Target, a bacterial BON domain-containing protein (possibly a single domain of it): MAVDDKLINVRVDQIFVRRGVDTTKLNYSTAKGSVTITGFLKGRSKTAEPKSNTDMKQIDYMIRKIPNVKGVVWNLQNWRKDGATWKKIMSAKEQFGEGG

Starting nanobody, numbered sequentially rather than by an antibody scheme: QVQLVESGGGLVQAGGSLRLSCAASGFTGEVWRMEWYRQAPGKEREGLAWILNNGHGTRYADSVKGRFTISRDNAKNTVYLQMNSLKPEDTAVYYCNVVYMSSSSQVKRYWGQGTQVTVSA

In silico complex, binder last:
């Protein structure tokens, strides 16, 4: 099962890289087929940045399609899944201006 | 112990070229991906380019696409950044990093100390 978990991580990394996600702001790991993703989900550029519910659903779907994935746990600081819908969480700067 | 050593930085005139190198040593296991970043004074660190261990899957930031080329030599665990058509806006400290994927379920990242690139008008 550890070999399967490493292969899952490789595919998760490839999904983020191909999508143009800035992986320096994320941590991801897999244990017994459960993928956990933490940090900030941001793009390497403005054009690559996930911006919509559709973008987030597509990324989540691609990860869930990886062979042997049993579940995906997202603990992001800038997005949350609210029922079936992804919503962007405002940054402290956006929420409180520059004083944060 | 893990070491990343960048080299090839320096002063160059606008329109000129530089080739950066980053040599990685001390890793036990697979180096999965190598990447280049830069940071100018007062700005956030910017990702520029990355390359997978098999030489495929290169990606570039829009700001450098068409001007910069990433490549790697797996026998030497070295990544290169060929920078052409340099502009004063490219002035920054350039960093490489290595994404390491061990037999454990965790992705690890290591950074070099950086090399200064200065592009004069």
């Amino acid at each position: 099962m550890a070999v399967d978990d490493k292969l899952i991580n490789v595919r998760v990394d490839q999904i983020f890289v191909r999508r143009g996600v800035d992986t320096t702001k994320l941590n991801y790991s897999t244990a017994k087929g459960s993928v956990t993703i933490t940090g900030f989900l941001k793009g390497r550029s403005k054009t690559a940045e996930p911006k919509s519910n559709t973008d987030m659903k597509q990324i989540d779907y691609m990860i869930r399609k990886i062979p042997n994935v049993k579940g995906v746990v997202w603990n992001l600081q800038n997005w949350r899944k609210d029922g079936a819908t992804w919503k962007k969480i405002m940054s402290a700067k956006e929420q409180f201006g520059e004083g944060g | 112990q893990v070491q990343l050593v960048e080299s090839g930085g320096g002063l160059v005139q606008a329109g000129g070229s530089l080739r950066l190198s980053c040599a990685a040593s001390g890793f036990t296991g697979e180096v999965w991906r190598m990447e280049w970043y830069r940071q100018a004074p007062g700005k956030e660190r910017e990702g520029l380019a990355w390359i997978l261990n098999n030489g495929h899957g290169t990606r570039y930031a829009d700001s450098v696409k068409g001007r910069f080329t990433i490549s790697r030599d797996n026998a030497k665990n070295t990544v290169y950044l060929q920078m052409n058509s340099l502009k004063p806006e490219d002035t920054a400290v350039y960093y490489c990093n290595v994404v390491y994927m061990s037999s454990s379920s965790q992705v690890k990242r290591y950074w070099g100390q950086g090399t200064q690139v200065t592009v004069s008008a």

The site took in a helical face of the target (Lys6, Asn9, Val10, Asp13, Gln14, Val17), a strand (Tyr28 to Thr30) and loop residues Thr23, Thr24 and Arg44. From CDR1, the nanobody's Glu30 and Arg33 formed salt bridges with the target's Lys6 and Asp13, while Trp32 lay against Val10 and Gln14. CDR3 spanned helix and strand. All structures and binding effects here were computed, not measured.

## Mutant 1: position 109

Arg109→Tyr, in CDR3, was expected to reduce affinity relative to the starting design, the first incumbent. The arginine had hydrogen-bonded to the target's Thr23 and rested on Thr24. The mutant could not be placed reliably, but a rigid ring may be a poor substitute for a long, flexible donor at this loop.

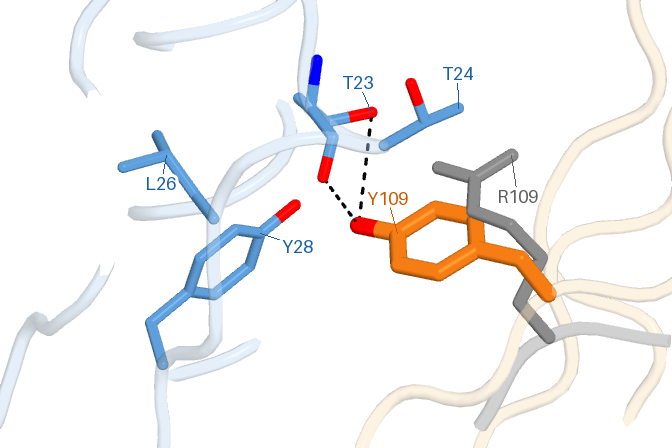
Arg109→Tyr near the target's Thr23 and Thr24, with the old side chain gray, the new one orange and target residues blue. In every panel, a dashed line is a polar contact in that particular model; a bond that most other predictions lack is treated as absent in the text.

## Mutant 2: positions 50, 102 and 103

Trp50→Val, Ser102→Lys and Ser103→Tyr together lowered predicted affinity. Trp50, in CDR2, had packed against the target's Arg44, and both CDR3 serines only grazed Lys6. No dependable pose emerged. Lost packing or a new positive charge near Lys6 could each have contributed.

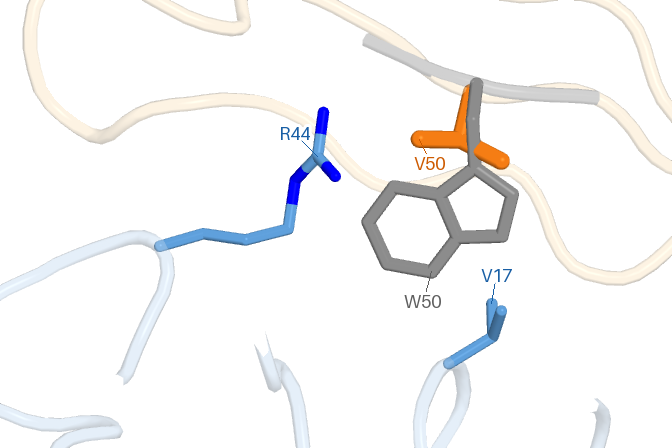
Trp50→Val beside the target's Val17 and Arg44.

## Mutant 3: positions 102, 103 and 105

Weaker binding was predicted for Ser102→Tyr, Ser103→Ile and Ser105→Asp. Ser105 had hydrogen-bonded through its backbone to the target's Asn9, and also to the backbone of Thr30. The mutant's placement was uncertain; enlarging three small residues may have disturbed CDR3's shape.

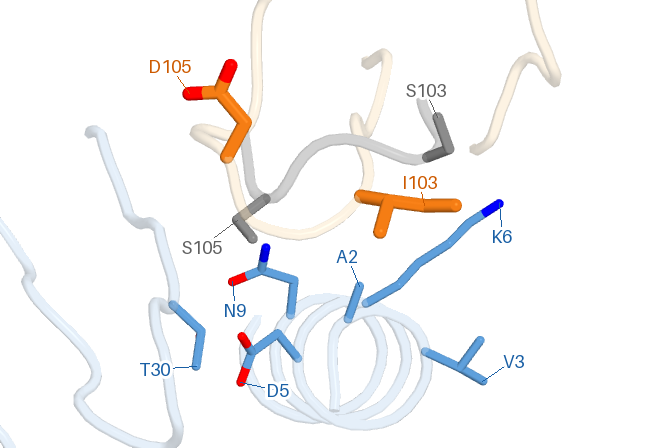
Ser105→Asp and Ser103→Ile near the target's Lys6, Asn9 and Thr30.

## Mutant 4: positions 50, 102 and 105

Trp50→Arg, Ser102→Asp and Ser105→Asp were also expected to reduce affinity. The model settled on no convincing complex. An arginine replacing the ring beside the target's Arg44 risked repulsion, and any attraction between the aspartates and its Lys6 did not rescue the combination.

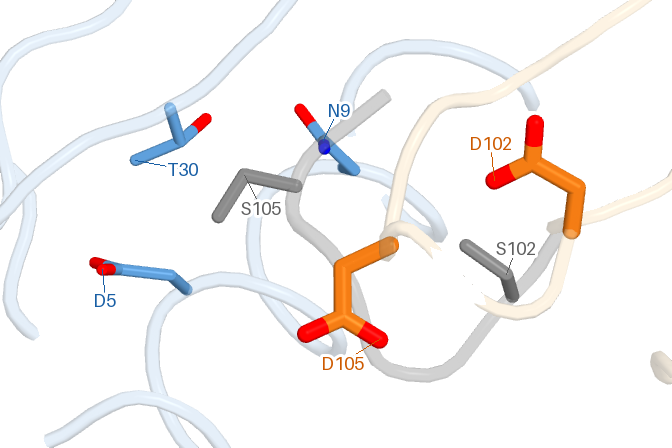
Ser105→Asp and Ser102→Asp laid onto the earlier design's pose, near the target's Asp5, Asn9 and Thr30.

## Mutant 5: positions 48, 52 and 101

Leu48→Val, Leu52→Phe and Met101→Ile were expected to enhance affinity, and this mutant became the incumbent. In CDR2, Phe52 packed on the target's Gln14 and Val17, where leucine had made no stable contact. Ile101 kept methionine's contacts with Asn9, Val10 and Asp13, and framework position 48 stayed off the interface. The nanobody's Val107 also gained a backbone hydrogen bond with the target's Tyr28. The ring's extra reach was a plausible cause, though it was not tested alone.

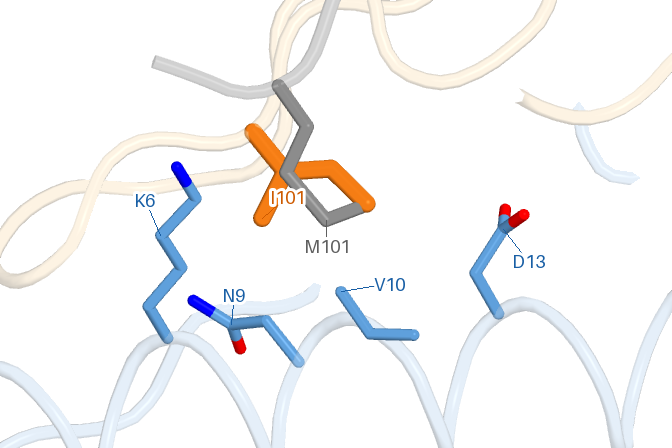
Met101→Ile against the target's Asn9, Val10 and Asp13.

## Mutant 6: positions 101, 105 and 109

With Ile101→Tyr, Ser105→Asn and Arg109→Gln, predicted affinity fell sharply. These positions had engaged the target's Asn9, Val10, Asp13, Thr23 and Thr24, and the new contacts could not be established. Tyrosine may have been too bulky against the helix, and glutamine too short for the loop.

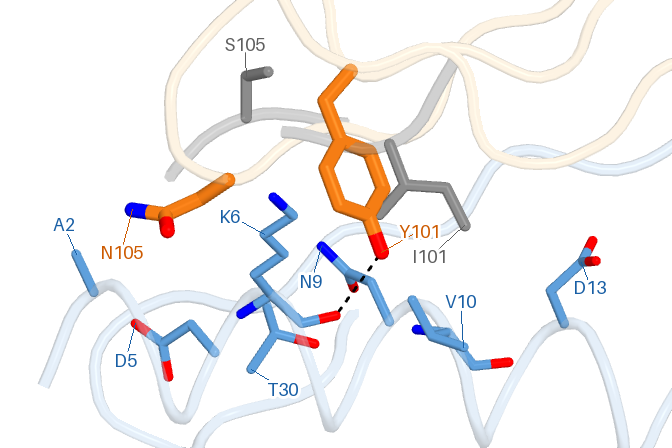
Ile101→Tyr and Ser105→Asn near the target's Asn9, Val10 and Asp13.

## Mutant 7: positions 52, 105 and 107

Phe52→Gly, Ser105→Arg and Val107→Phe were expected to reduce affinity greatly. Glycine removed the ring that had covered the target's Gln14 and Val17, while the other mutations added bulk around Asn9 and Tyr28. Without a trustworthy pose, lost packing and crowding both remained possible explanations.

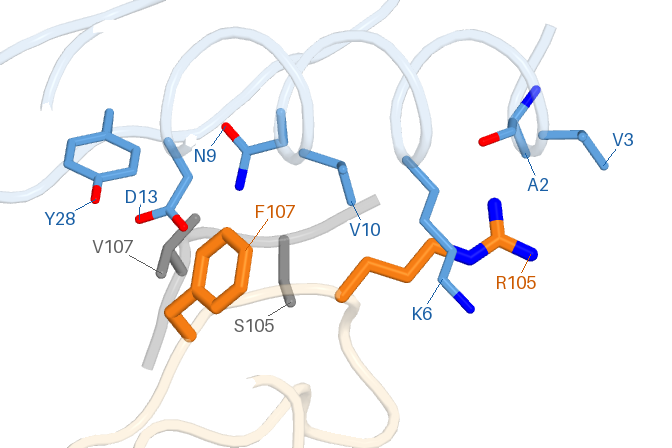
Val107→Phe and Ser105→Arg near the target's Lys6, Asn9 and Tyr28.

## Mutant 8: positions 104, 105 and 109

Ser104→Thr, Ser105→Arg and Arg109→Ala weakened modelled binding. Ser104 had made no lasting contact, but alanine could not supply Arg109's hydrogen bond to the target's Thr23, and Arg105 put a large cation near its Lys6. These were only suspects, since the binding geometry was unresolved.

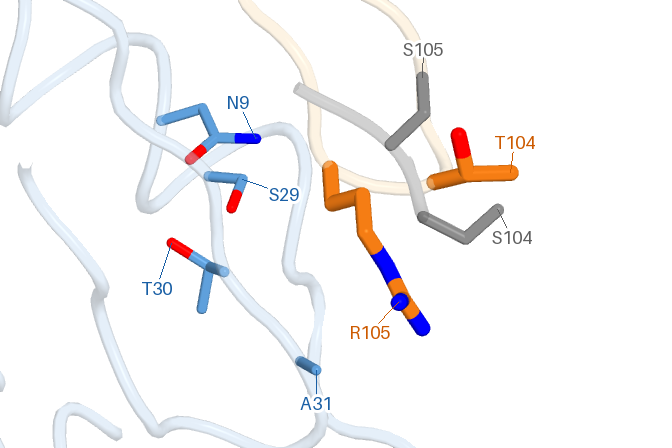
Ser105→Arg and Ser104→Thr near the target's Asn9, Ser29 and Thr30.

## Mutant 9: position 107

Val107→Leu alone was expected to enhance affinity, and it was carried forward. Leucine kept valine's packing on the target's Asn9 and Tyr28 and extended to Asp13, though the backbone bond to Tyr28 was no longer seen. The nanobody's Ser105 gained contacts with the target's Ala2 and Lys6, Glu30 recovered its salt bridge to Lys6, and Ile101 left Asn9. The longer aliphatic side chain apparently seated CDR3 better against the helix.

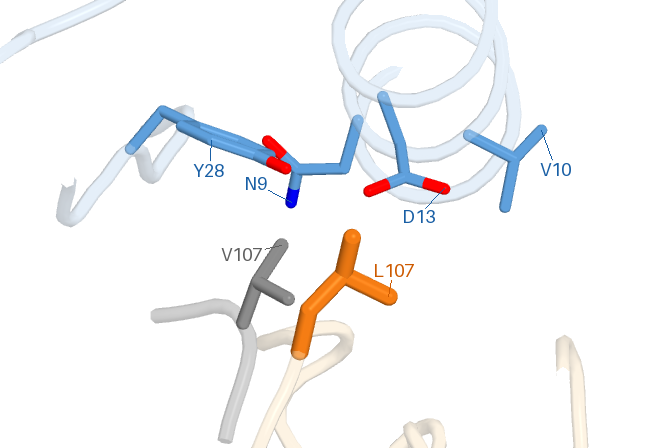
Val107→Leu among the target's Asn9, Asp13 and Tyr28.

## Mutant 10: positions 52, 101 and 106

A large loss of affinity was predicted for Phe52→Asn, Ile101→Gln and Gln106→Leu. Phe52 had covered the target's Gln14 and Val17, Ile101 its Lys6 and Val10, and Gln106 had just brushed Asn9. No credible pose was found, but polar amides probably made poor partners for the two exposed valines.

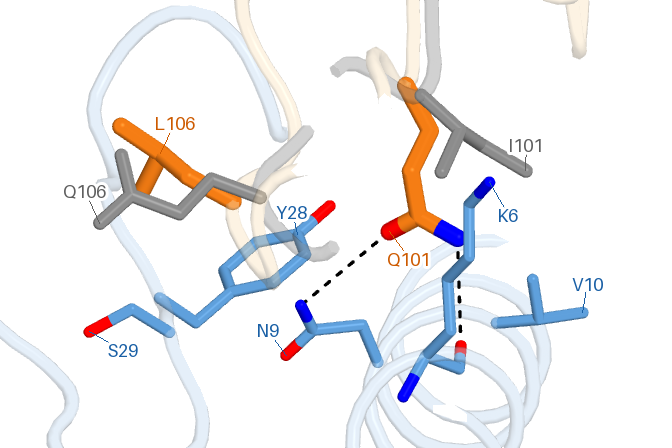
Ile101→Gln and Gln106→Leu near the target's Lys6, Asn9 and Val10.

## Mutant 11: positions 50, 53 and 100

Trp50→Thr, Asn53→Thr and Tyr100→Phe raised predicted affinity, giving a new incumbent. Thr50 hydrogen-bonded to the target's Arg44, on which tryptophan had only packed. The nanobody's Glu35 gained a salt bridge to that arginine, and Tyr37 a hydrogen bond. Removing the large ring may have let Arg44 reach these polar partners. Positions 53 and 100 had no steady contacts before or after, although indirect effects could not be excluded.

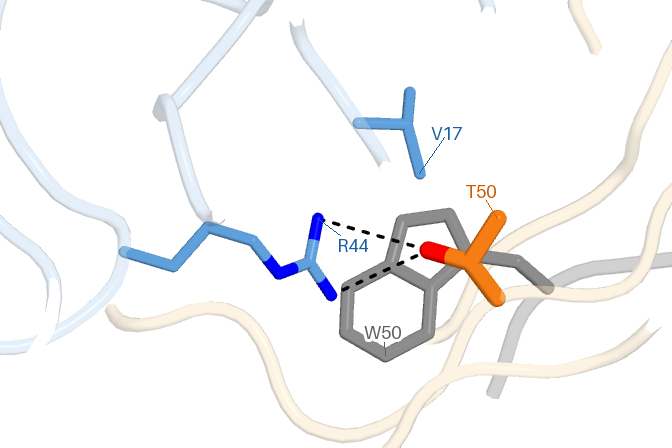
Trp50→Thr beside the target's Val17 and Arg44.

## Mutant 12: positions 47, 52 and 105

Gly47→Met, Phe52→Leu and Ser105→Thr were expected to reduce affinity substantially. Framework Met47 packed on the target's Arg44, and Thr105 traded packing on Lys6 for Asp5 while adding hydrogen bonds to Thr30. However, Leu52 lost the target's Gln14 and Val17, and the nanobody's Glu30 and Tyr37 lost their bonds to Lys6 and Arg44. The new contacts apparently did not make up for those surrendered.

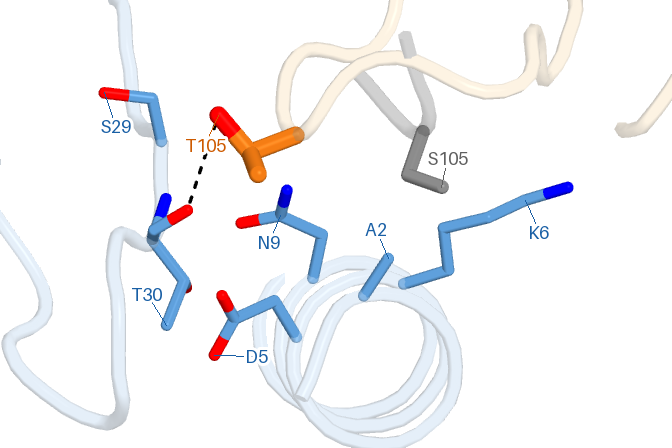
Ser105→Thr near the target's Asp5, Lys6, Asn9 and Thr30.

## Mutant 13: position 105

Ser105→Gly left predicted affinity essentially unchanged, so the incumbent stood. Packing on the target's Lys6 disappeared, while the backbone hydrogen bond to Asn9 survived. This suggested that the serine side chain contributed little.

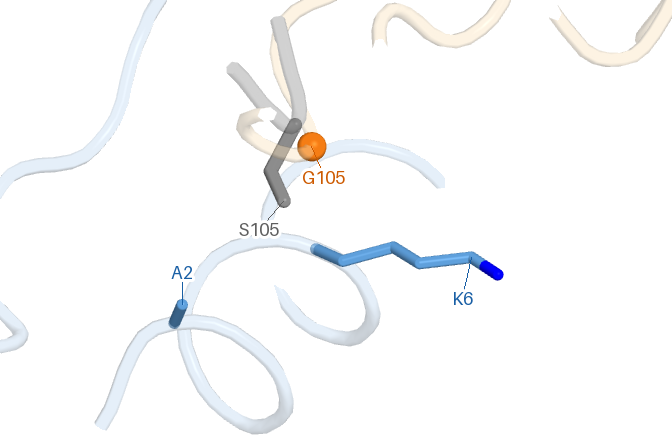
Ser105→Gly near the target's Ala2 and Lys6.

## Mutant 14: positions 50, 101 and 107

Modelled binding dropped steeply with Thr50→Val, Ile101→Thr and Leu107→Ala. Val50 packed on the target's Val17 but lacked the hydroxyl to bond with Arg44. Thr101 kept Lys6 and lost Val10, while Ala107 lost Asp13 and scarcely reached Asn9. The nanobody's Ser105 also came off Lys6. Thinner helix packing and the missing hydrogen bond could both have mattered.

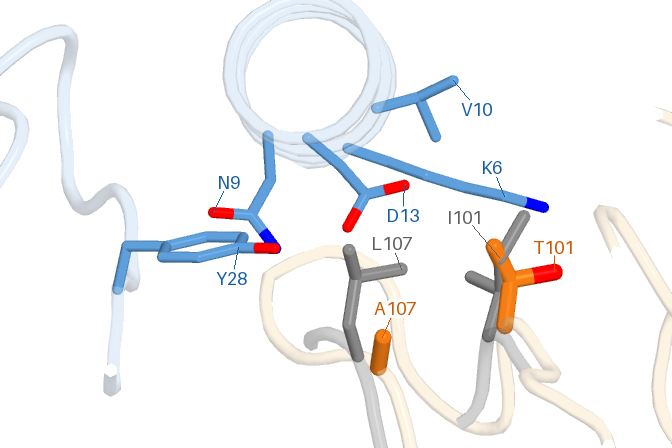
Leu107→Ala and Ile101→Thr facing the target's Lys6, Asn9, Val10 and Asp13.

## Mutant 15: positions 48, 105 and 106

Val48→Leu, Ser105→Gly and Gln106→Arg were expected to make little difference to affinity, and were not kept. Leu48 stayed clear of the target, and Gly105 retained the backbone bond to its Asn9. Arg106 gave up glutamine's hydrogen bonds to the target's Asn9 and Thr30, which therefore seemed dispensable. The nanobody's Arg33 also came near the like-charged Arg44 of the target, without evident net cost.

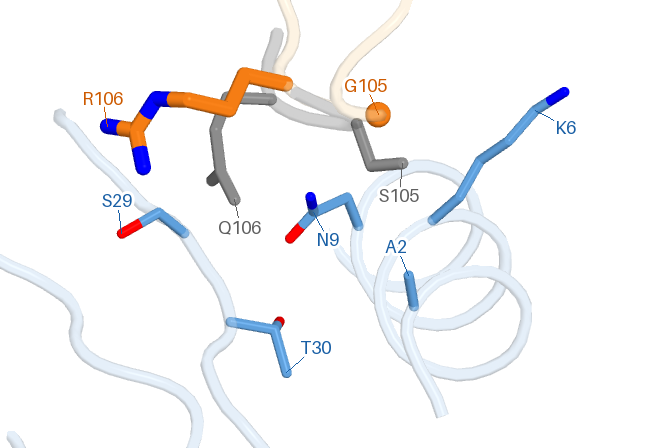
Ser105→Gly and Gln106→Arg near the target's Asn9, Ser29 and Thr30.

## Mutant 16: positions 50, 106 and 107

Thr50→Val, Gln106→His and Leu107→Val were expected to reduce affinity markedly. Val50 again exchanged the bond to the target's Arg44 for packing on Val17. His106 lost the bonds to Asn9 and Thr30, Val107 fell short of Asp13, and the nanobody's Ser105 left Lys6. Given mutants 9 and 15, positions 50 and 107 were likelier causes than 106.

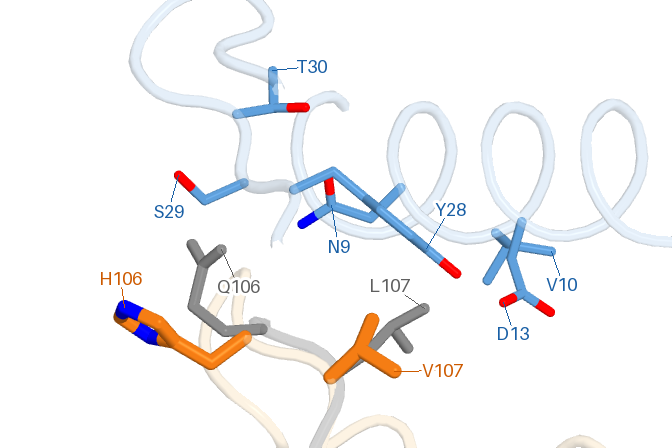
Leu107→Val and Gln106→His near the target's Asn9, Asp13 and Thr30.

## The resulting design

Mutant 11 was the best overall, carrying Leu48→Val, Trp50→Thr, Leu52→Phe, Asn53→Thr, Tyr100→Phe, Met101→Ile and Val107→Leu. It was predicted to bind far better than the starting nanobody, with moderate confidence in the modelled interface.

Final sequence: QVQLVESGGGLVQAGGSLRLSCAASGFTGEVWRMEWYRQAPGKEREGVATIFTNGHGTRYADSVKGRFTISRDNAKNTVYLQMNSLKPEDTAVYYCNVVFISSSSQLKRYWGQGTQVTVSA

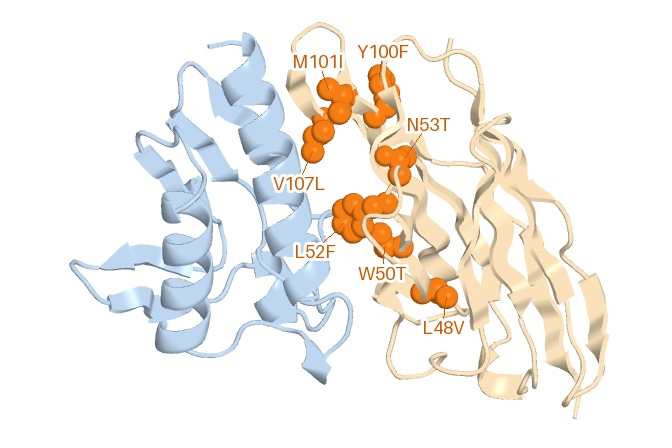
The final complex, with the target pale blue, the nanobody pale orange and side chains that differ from the start as orange spheres.

## What the target wants

Along the target's helix, the predictions favored hydrophobic side chains of sufficient reach: Phe52 over Gln14 and Val17, Ile101 over Lys6 and Val10, and Leu107 over Asn9 and Asp13. Of these, only leucine's benefit was isolated. Around the target's Arg44 they favored polar partners, with a small hydroxyl-bearing Thr50 alongside the nanobody's Glu35 and Tyr37.

They also supported keeping Arg109 at the target's Thr23 and Thr24, and serine or glycine at binder position 105, whose backbone bonded to Asn9. The nanobody's Glu30, Trp32 and Arg33 held the helix in the final model but were never varied. Positions 48 and 106 appeared more tolerant.

The predictions disfavored tyrosine at 109 and, on the weaker evidence of combined mutations, valine or arginine at 50, smaller or polar residues at 52, polar residues at 101, alanine or phenylalanine at 107, and anything larger than serine at 105.